# Designing a minibinder against barstar

## The target and its site

The target was a barstar (barnase inhibitor) sequence from an unclassified Microbulbifer, possibly one domain of a larger protein.

Target sequence: MGLEPSLHGASLRLQMRTLVHNKSMSKFIVDCTNIKSEEEFWDKYLSSVDTVEGDLFGRNLDALWDALHAGGPGAPIEGTKLISVRNSDSLKSFREGLFYDHLKQISYDLRSDPGSLLSFRVL

The starting design was a helical minibinder of 68 residues: MKLTDKQWEEITEMGMKELDIAYDAGELDDEVVDSIVDDYAKDFGADKERLKEYFNIMKEVVEKRKAA

Here is the predicted structure of the unmutated complex.
């Protein structure tokens, strides 16, 4: 509708700030291309996500759930809204598909929690 | 496959949150929408085509609201 105010002028400065903030830490992408083992996935997670106490992270699916749901070692830094696991087909060979299924379960459990401000998406 | 009014409210609340997050993260596209629809169809036992129509409407709402 044409009820919105014009974005010319002052909006240009806001658009420039928005472009700068698109590099912000509101999201992290875990690109699973060429990952060949669970250990490589945990390496990729810790290198892709700016985490709290990542050196104490347990590097397993239960530890990931605890981190994303309750905080603690391996949790993303405060203010993170999205962790996007991309090219996740690479993960389906681990544990005959159970690793991938567990990641999807974590995603579901997190979005089903009304108190959660973080989305974990498996693409 | 018929969802209750309460289930539709839940889908709307959760779904709009998911789409808002995706938009703000620069990831609101058809791949993400399809992924969300697949997940919600399984979670709620709902018809995929019906949910896709619903989510496409919600996506348009999010895009118009954020573009203003």
């Amino acid at each position: 509708m044409g009820l919105e105010p014009s974005l010319h002028g002052a909006s240009l400065r806001l658009q420039m700030r928005t472009l700068v903030h698109n590099k912000s830490m509101s999201k992290f992408i875990v690109d699973c291309t060429n990952i060949k083992s669970e250990e490589e996935f945990w390496d990729k997670y810790l290198s892709s996500v700016d985490t709290v106490e990542g050196d104490l992270f347990g590097r397993n699916l239960d530890a990931l759930w605890d981190a994303l749901h309750a905080g603690g070692p391996g949790a993303p830094i405060e203010g993170t809204k999205l962790i996007s696991v991309r090219n996740s087909d690479s993960l389906k060979s681990f544990r005959e598909g159970l690793f991938y299924d567990h990641l999807k379960q974590i995603s579901y459990d997190l979005r089903s929690d009304p108190g959660s401000l973080l989305s974990f998406r498996v693409l | 496959m018929k969802l209750t009014d309460k289930q539709w409210e839940e889908i709307t609340e959760m779904g709009m949150k998911e789409l808002d997050i995706a938009y703000d993260a620069g990831e609101l596209d058809d791949e993400v929408v399809d992924s969300i629809v697949d997940d919600y169809a399984k979670d709620f036992g709902a018809d995929k085509e019906r949910l896709k129509e619903y989510f496409n409407i919600m996506k348009e709402v999010v895009e118009k609201r954020k573009a203003a």

The site spanned a helical face of the target (Lys104, Tyr108, Arg111, Ser112), neighbouring strands (including Lys27, Leu82, Arg86, Ser119, Arg121 and Leu123) and loop residues such as Lys81 and Ser116. The binder met it with its first two helices and the loop between them.

All structures and binding outcomes here came from computational prediction, not measurement. Each step altered the incumbent, the best design so far, and was compared with it. Changes always refer to binder residues.

## Step 1: I21E

I21E was predicted to weaken affinity. In helix 1, Ile21 had rested against the target's Lys81 and Ser119, whereas the variant could not be placed reliably. Glutamate might have paired with the lysine, but the position probably needed nonpolar bulk. The starting design remained the incumbent.

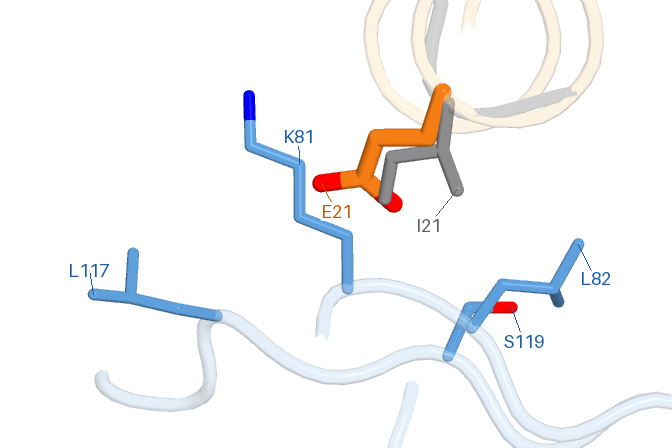
I21E overlaid on the earlier pose near target Lys81 and Ser119, with the old side chain gray, the new one orange and target residues blue. The close-ups each come from a single predicted structure, whose polar contacts are dashed; some don't hold up in repeat predictions, and the text doesn't count them.

## Step 2: G26W, I36D and D39L

After G26W, I36D and D39L, the binder was expected to bind more loosely. Gly26, in the loop, had only grazed target Lys27. In helix 2, Ile36 had lain against target Arg121, and Asp39 had formed a salt bridge with Lys104, which leucine cannot do. The variant's pose was uncertain and no single change could be blamed. All were dropped.

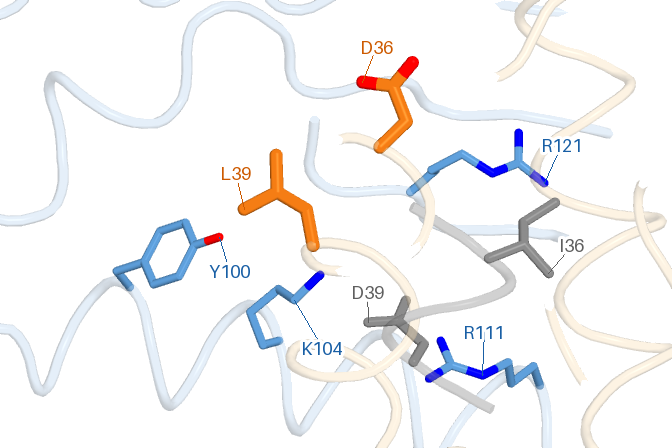
D39L and I36D overlaid on the earlier pose near target Lys104, Arg111 and Arg121.

## Step 3: D39G and A67K

D39G with A67K was expected to weaken binding, and no dependable pose emerged. Ala67, in helix 3, had made no lasting target contact, so suspicion fell on Gly39. Glycine removes the charge that paired with target Lys104 and also tends to destabilize helices. Neither change was kept.

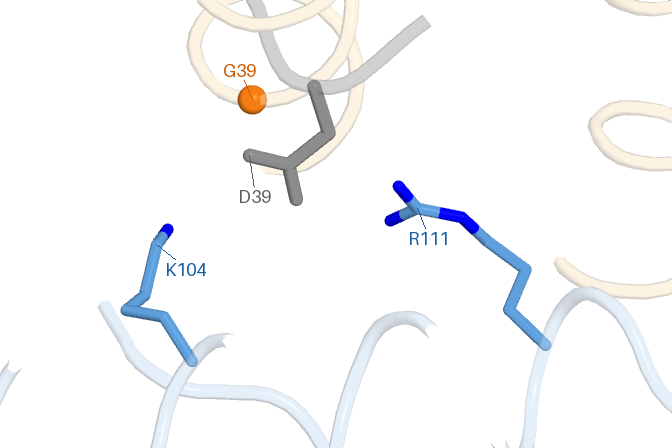
D39G near target Lys104 and Arg111.

## Step 4: E10K and K17R

In the E10K and K17R variant, predicted recognition of the target was better. Both positions lay in helix 1. Glu10 had lacked a stable partner, whereas Lys10 hydrogen-bonded to target Tyr108. Lys17 had bonded to the target backbone at Ser116, and Arg17 did so at Arg111 instead.

Arginine's guanidinium group is well suited to donating hydrogen bonds to backbone carbonyls, but either change could have supplied the gain. The pair entered the incumbent.

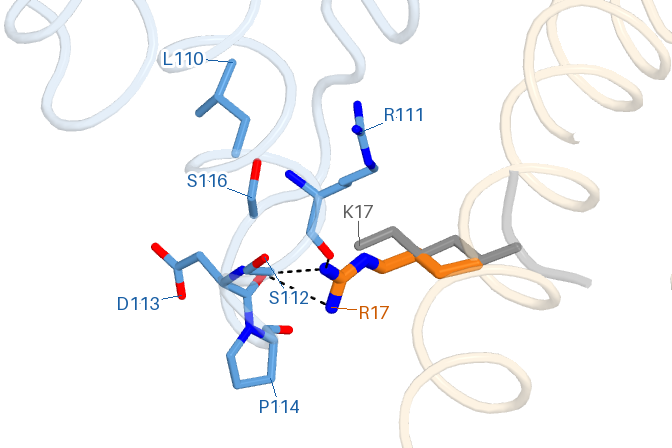
K17R beside target Arg111, Asp113, Pro114 and Ser116.

## Step 5: D39E

For D39E, the model gave greatly impaired binding. The incumbent's Asp39 bridged target Lys104 and Arg121, but the glutamate variant had no trustworthy pose. The charge was preserved and the side chain was just one methylene longer, which suggested that reach mattered as well as charge. Asp39 stayed.

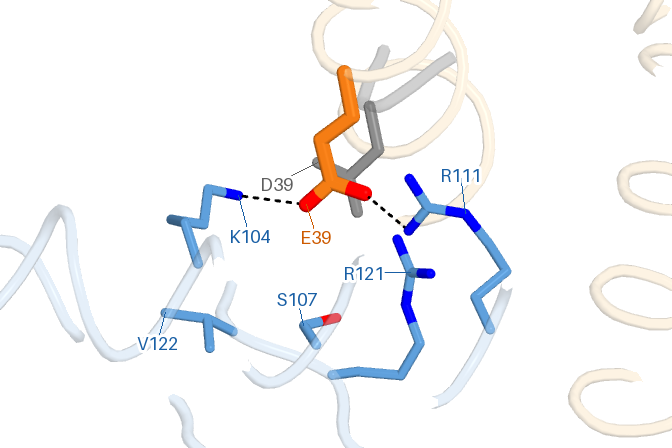
D39E near target Lys104, Arg111 and Arg121.

## Step 6: D24N and E31D

D24N with E31D lowered predicted affinity. Asp24, in helix 1, had brushed target Ser26 and Lys81, and Glu31, in helix 2, had formed a salt bridge with Arg86. The variant was not convincingly docked. Neutralizing one acid or shortening the other may have weakened attraction to these basic residues. Both changes were discarded.

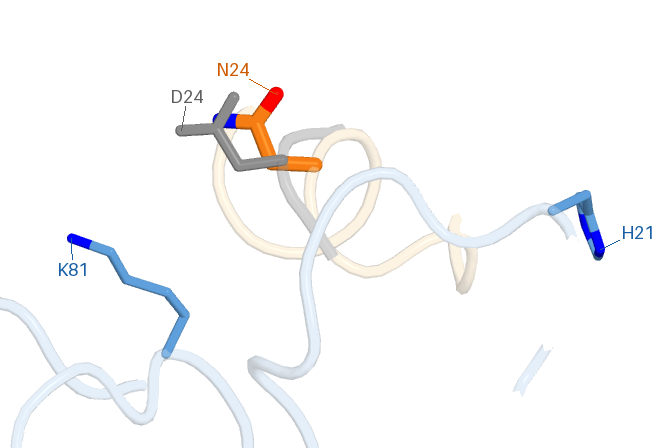
D24N near target His21 and Lys81.

## Step 7: D24W, E27L and I36V

After D24W, E27L and I36V, the binder likely bound much more loosely, with no well-defined pose. The binder's loop residue Glu27 had lain against target Lys27 and Leu82 while forming salt bridges with Lys27 and Arg86. Leucine could not replace those bridges. Trp24 also put bulk at a marginal contact, and Val36 shortened the side chain facing target Arg121, so the cause remained ambiguous. The incumbent stood.

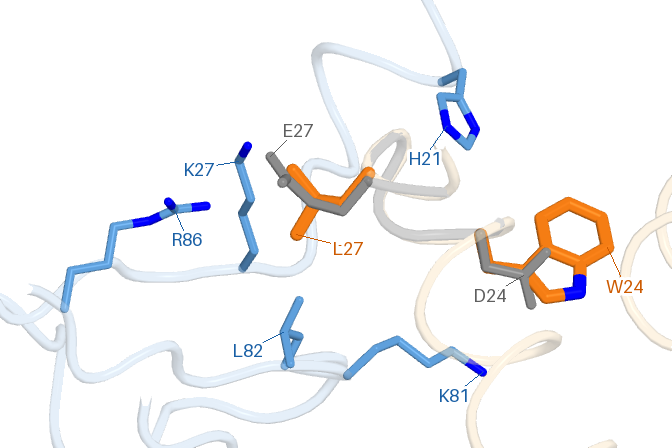
E27L and D24W overlaid on the earlier pose near target Lys27, Lys81, Leu82 and Arg86.

## Step 8: M14Q

M14Q was expected to weaken binding. Met14, in helix 1, had nestled against target Tyr108, Arg111 and Ser112, while the variant's placement was uncertain. Glutamine is similar in length but more polar, and perhaps suited that surface less well. Met14 was retained.

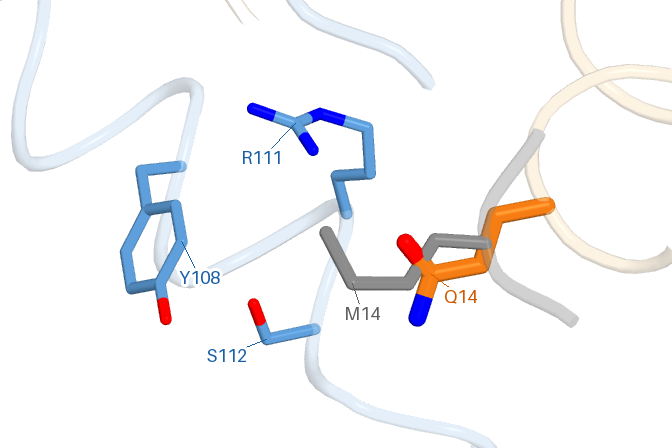
M14Q near target Tyr108, Arg111 and Ser112.

## Step 9: E27W, I36Q and D43L

In the E27W, I36Q and D43L variant, predicted recognition was far poorer, and no reliable pose was found. Trp27 could not keep the salt bridges to target Lys27 and Arg86, and Gln36 replaced the nonpolar contact with Arg121. Asp43, in helix 2, had touched target Tyr108 and paired with Arg111. Losing acids opposite a basic surface was a plausible cause, and the set was dropped.

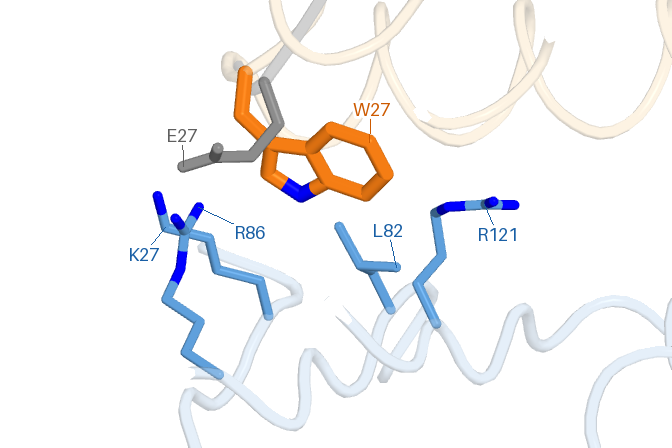
E27W overlaid on the earlier pose near target Lys27, Leu82 and Arg86.

## Step 10: A25V

For A25V, the model gave improved binding. Ala25, in helix 1, had contacted only target Leu82. Val25 also reached Ser26, Lys27 and Lys81, and its backbone hydrogen-bonded to Lys27. The extra methyl groups probably filled space against the leucine and the nonpolar stems of the lysines. Val25 joined the incumbent.

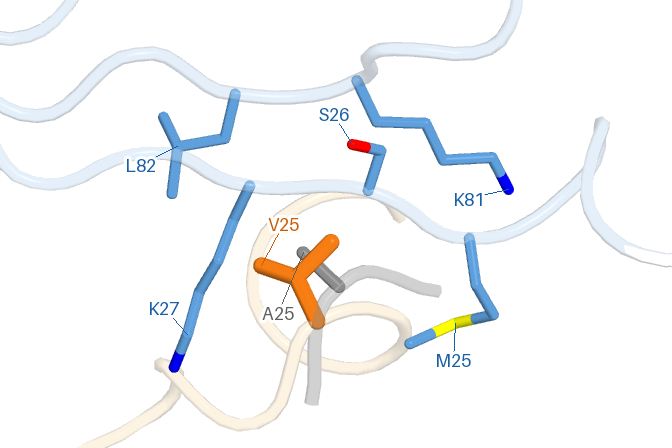
A25V among target Ser26, Lys27, Lys81 and Leu82.

## Step 11: M14E and S35D

M14E with S35D sharply reduced predicted affinity. Like methionine, Glu14 lay against target Arg111 and Ser112. In helix 2, Ser35 had hydrogen-bonded to target Arg121, whereas Asp35 formed salt bridges with Lys104 and Arg121 and touched Leu123.

Elsewhere, some contacts appeared, but the binder's Asp39 lost its bridge to Arg121 and Asp43 its bridge to Arg111. These exchanges did not clearly explain so large a drop. The pair was not kept.

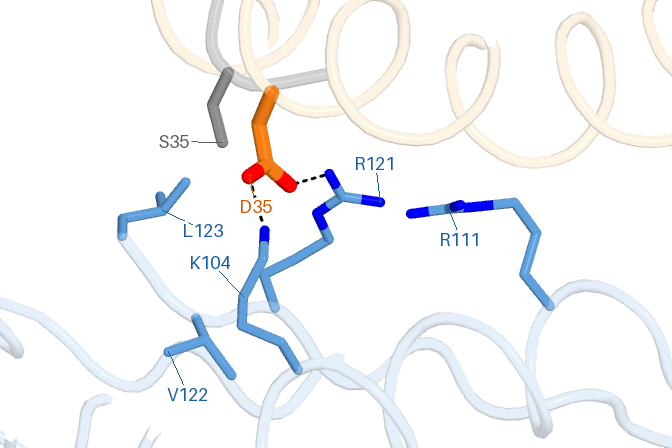
S35D near target Lys104, Arg121 and Leu123.

## Step 12: M14E

After M14E alone, the binder was expected to bind much more loosely. Glu14 kept the contacts with target Arg111 and Ser112 and added a hydrogen bond to Ser112, while the binder's Lys10 gained bonds to Tyr108 and Ser112.

The contacts therefore did not explain the loss. As with glutamine, partly burying a polar group may have been costly. This change could have accounted for step 11 by itself, and Met14 stayed.

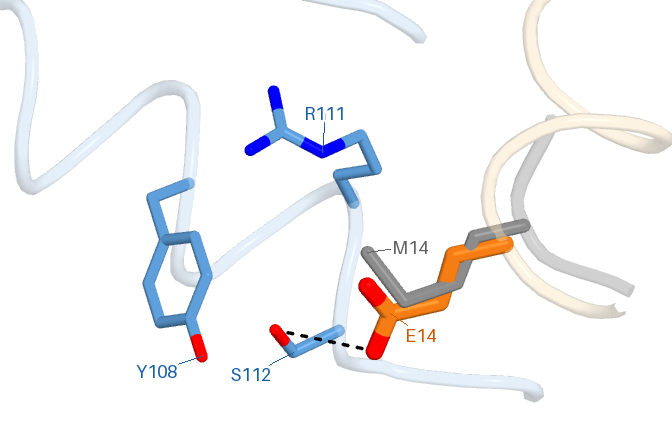
M14E near target Tyr108, Arg111 and Ser112.

## Step 13: M14E, A22L and I36D

Together, M14E, A22L and I36D were expected to improve binding greatly. Glu14 again hydrogen-bonded to target Ser112. Ala22, in helix 1, had had no regular partner, but Leu22 reached target Leu82 and Arg121. Asp36 exchanged isoleucine's nonpolar contact with Arg121 for salt bridges to Arg111 and Arg121. The binder's Ser35 switched from Arg121 to Lys104, and the Val32 backbone bonded to Arg121.

Since M14E alone had fared badly, the gain probably came from Leu22, Asp36 or their combination. I36D had also appeared in step 2, but with different companions and with Asp39 removed. All three changes entered the incumbent.

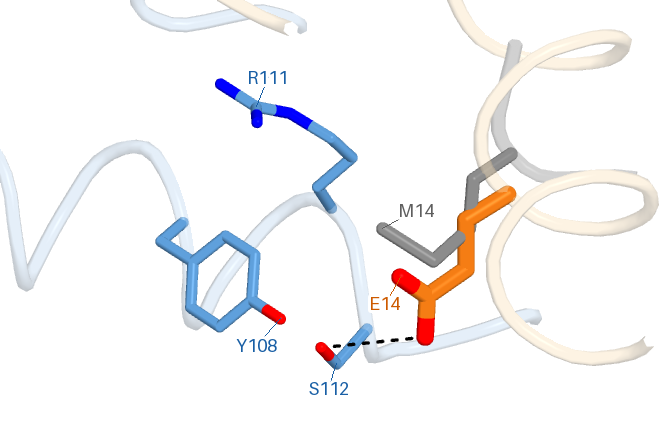
M14E beside target Tyr108, Arg111 and Ser112.

## Step 14: E27R, S35D and Y40F

In the E27R, S35D and Y40F variant, predicted recognition was much poorer. The binder's Arg27 gave up the salt bridges to target Lys27 and Arg86 and put a positive charge close to Arg86. Asp35 traded serine's bond to Lys104 for a bridge to Arg121 and contact with Leu123. In helix 2, Tyr40 had lain against target Tyr108, whereas Phe40 met Arg111.

The pose shifted, and the binder's Lys10 and Glu14 lost their bonds to target Ser112. Charge repulsion was a likely contributor, though it was not isolated. The incumbent was unchanged.

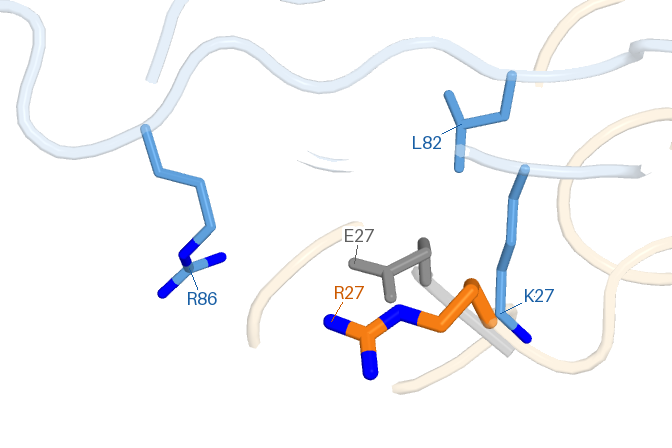
E27R near target Lys27, Leu82 and Arg86.

## Step 15: S35D

For S35D alone, the model gave improved binding. Serine's hydrogen bond to target Lys104 gave way to salt bridges with Lys104 and Arg121, plus contact with Leu123. A short acid apparently suited this basic cluster, which suggested that its companions had caused the losses in steps 11 and 14. Asp35 was carried forward.

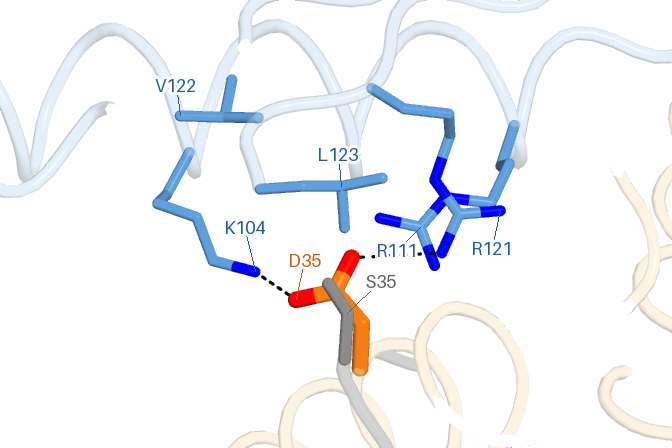
S35D among target Lys104, Arg121 and Leu123.

## Step 16: D35S and D36I

D35S with D36I greatly weakened predicted affinity. Restoring these starting residues removed their salt bridges to target Lys104, Arg111 and Arg121. Ser35 made a hydrogen bond to Arg121, which Ile36 scarcely reached, and the binder's Leu22 and Val32 lost contact with that arginine.

Leu22 was still present, so it was apparently insufficient without the acids, consistent with a role for Asp36 in step 13. Both aspartates stayed.

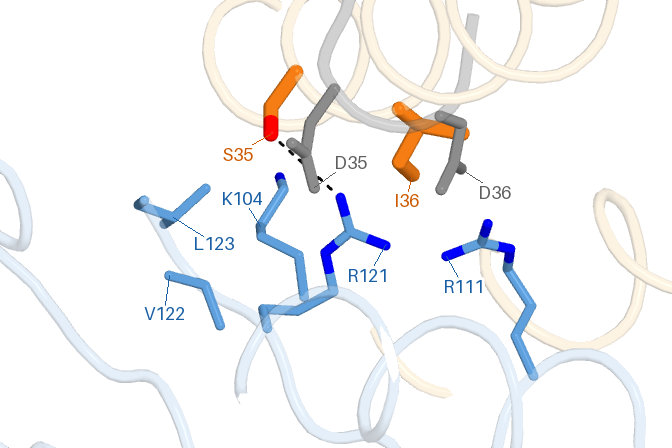
D35S and D36I near target Lys104, Arg111 and Arg121.

## The final design

The best design came from step 15 and carried E10K, M14E, K17R, A22L, A25V, S35D and I36D. It was predicted to bind far better than the start, with a confidently modelled interface.

Final sequence: MKLTDKQWEKITEEGMRELDILYDVGELDDEVVDDDVDDYAKDFGADKERLKEYFNIMKEVVEKRKAA

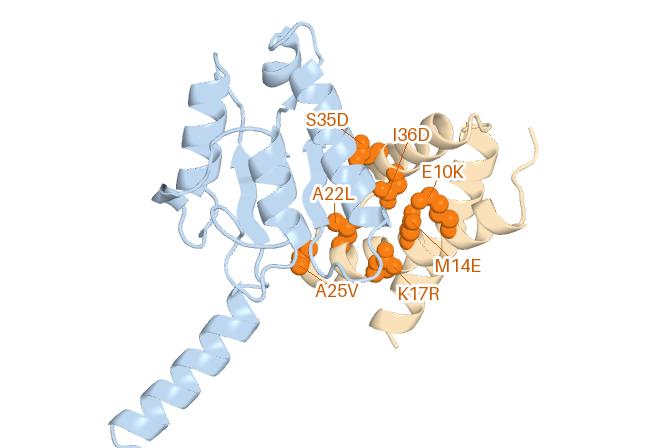
The final complex, with the target pale blue, the binder pale orange and side chains that differ from the start as orange spheres.

## What this target wants from a binder

The predictions favored short acids on helix 2, with Asp35, Asp36 and Asp39 facing the target's Lys104, Arg111 and Arg121. The binder's Glu18 also paired with Arg121, and its Glu27 with target Lys27 and Arg86.

Beside these charges, the models favored nonpolar side chains at binder positions 21, 22 and 25, covering target Lys81 and Leu82. The binder's Tyr40 and Asp43 lay against target Tyr108, while Lys10 and Arg17, tested only together, supplied hydrogen bonds to target Ser112 and the nearby backbone.

The predictions argued against charge at binder position 21 and glutamate at 39 and, from combined changes only, against removing the acid at 27 or 39. Polar replacements for Met14 were unfavorable on their own, so Glu14 may merely have been carried along by its companions.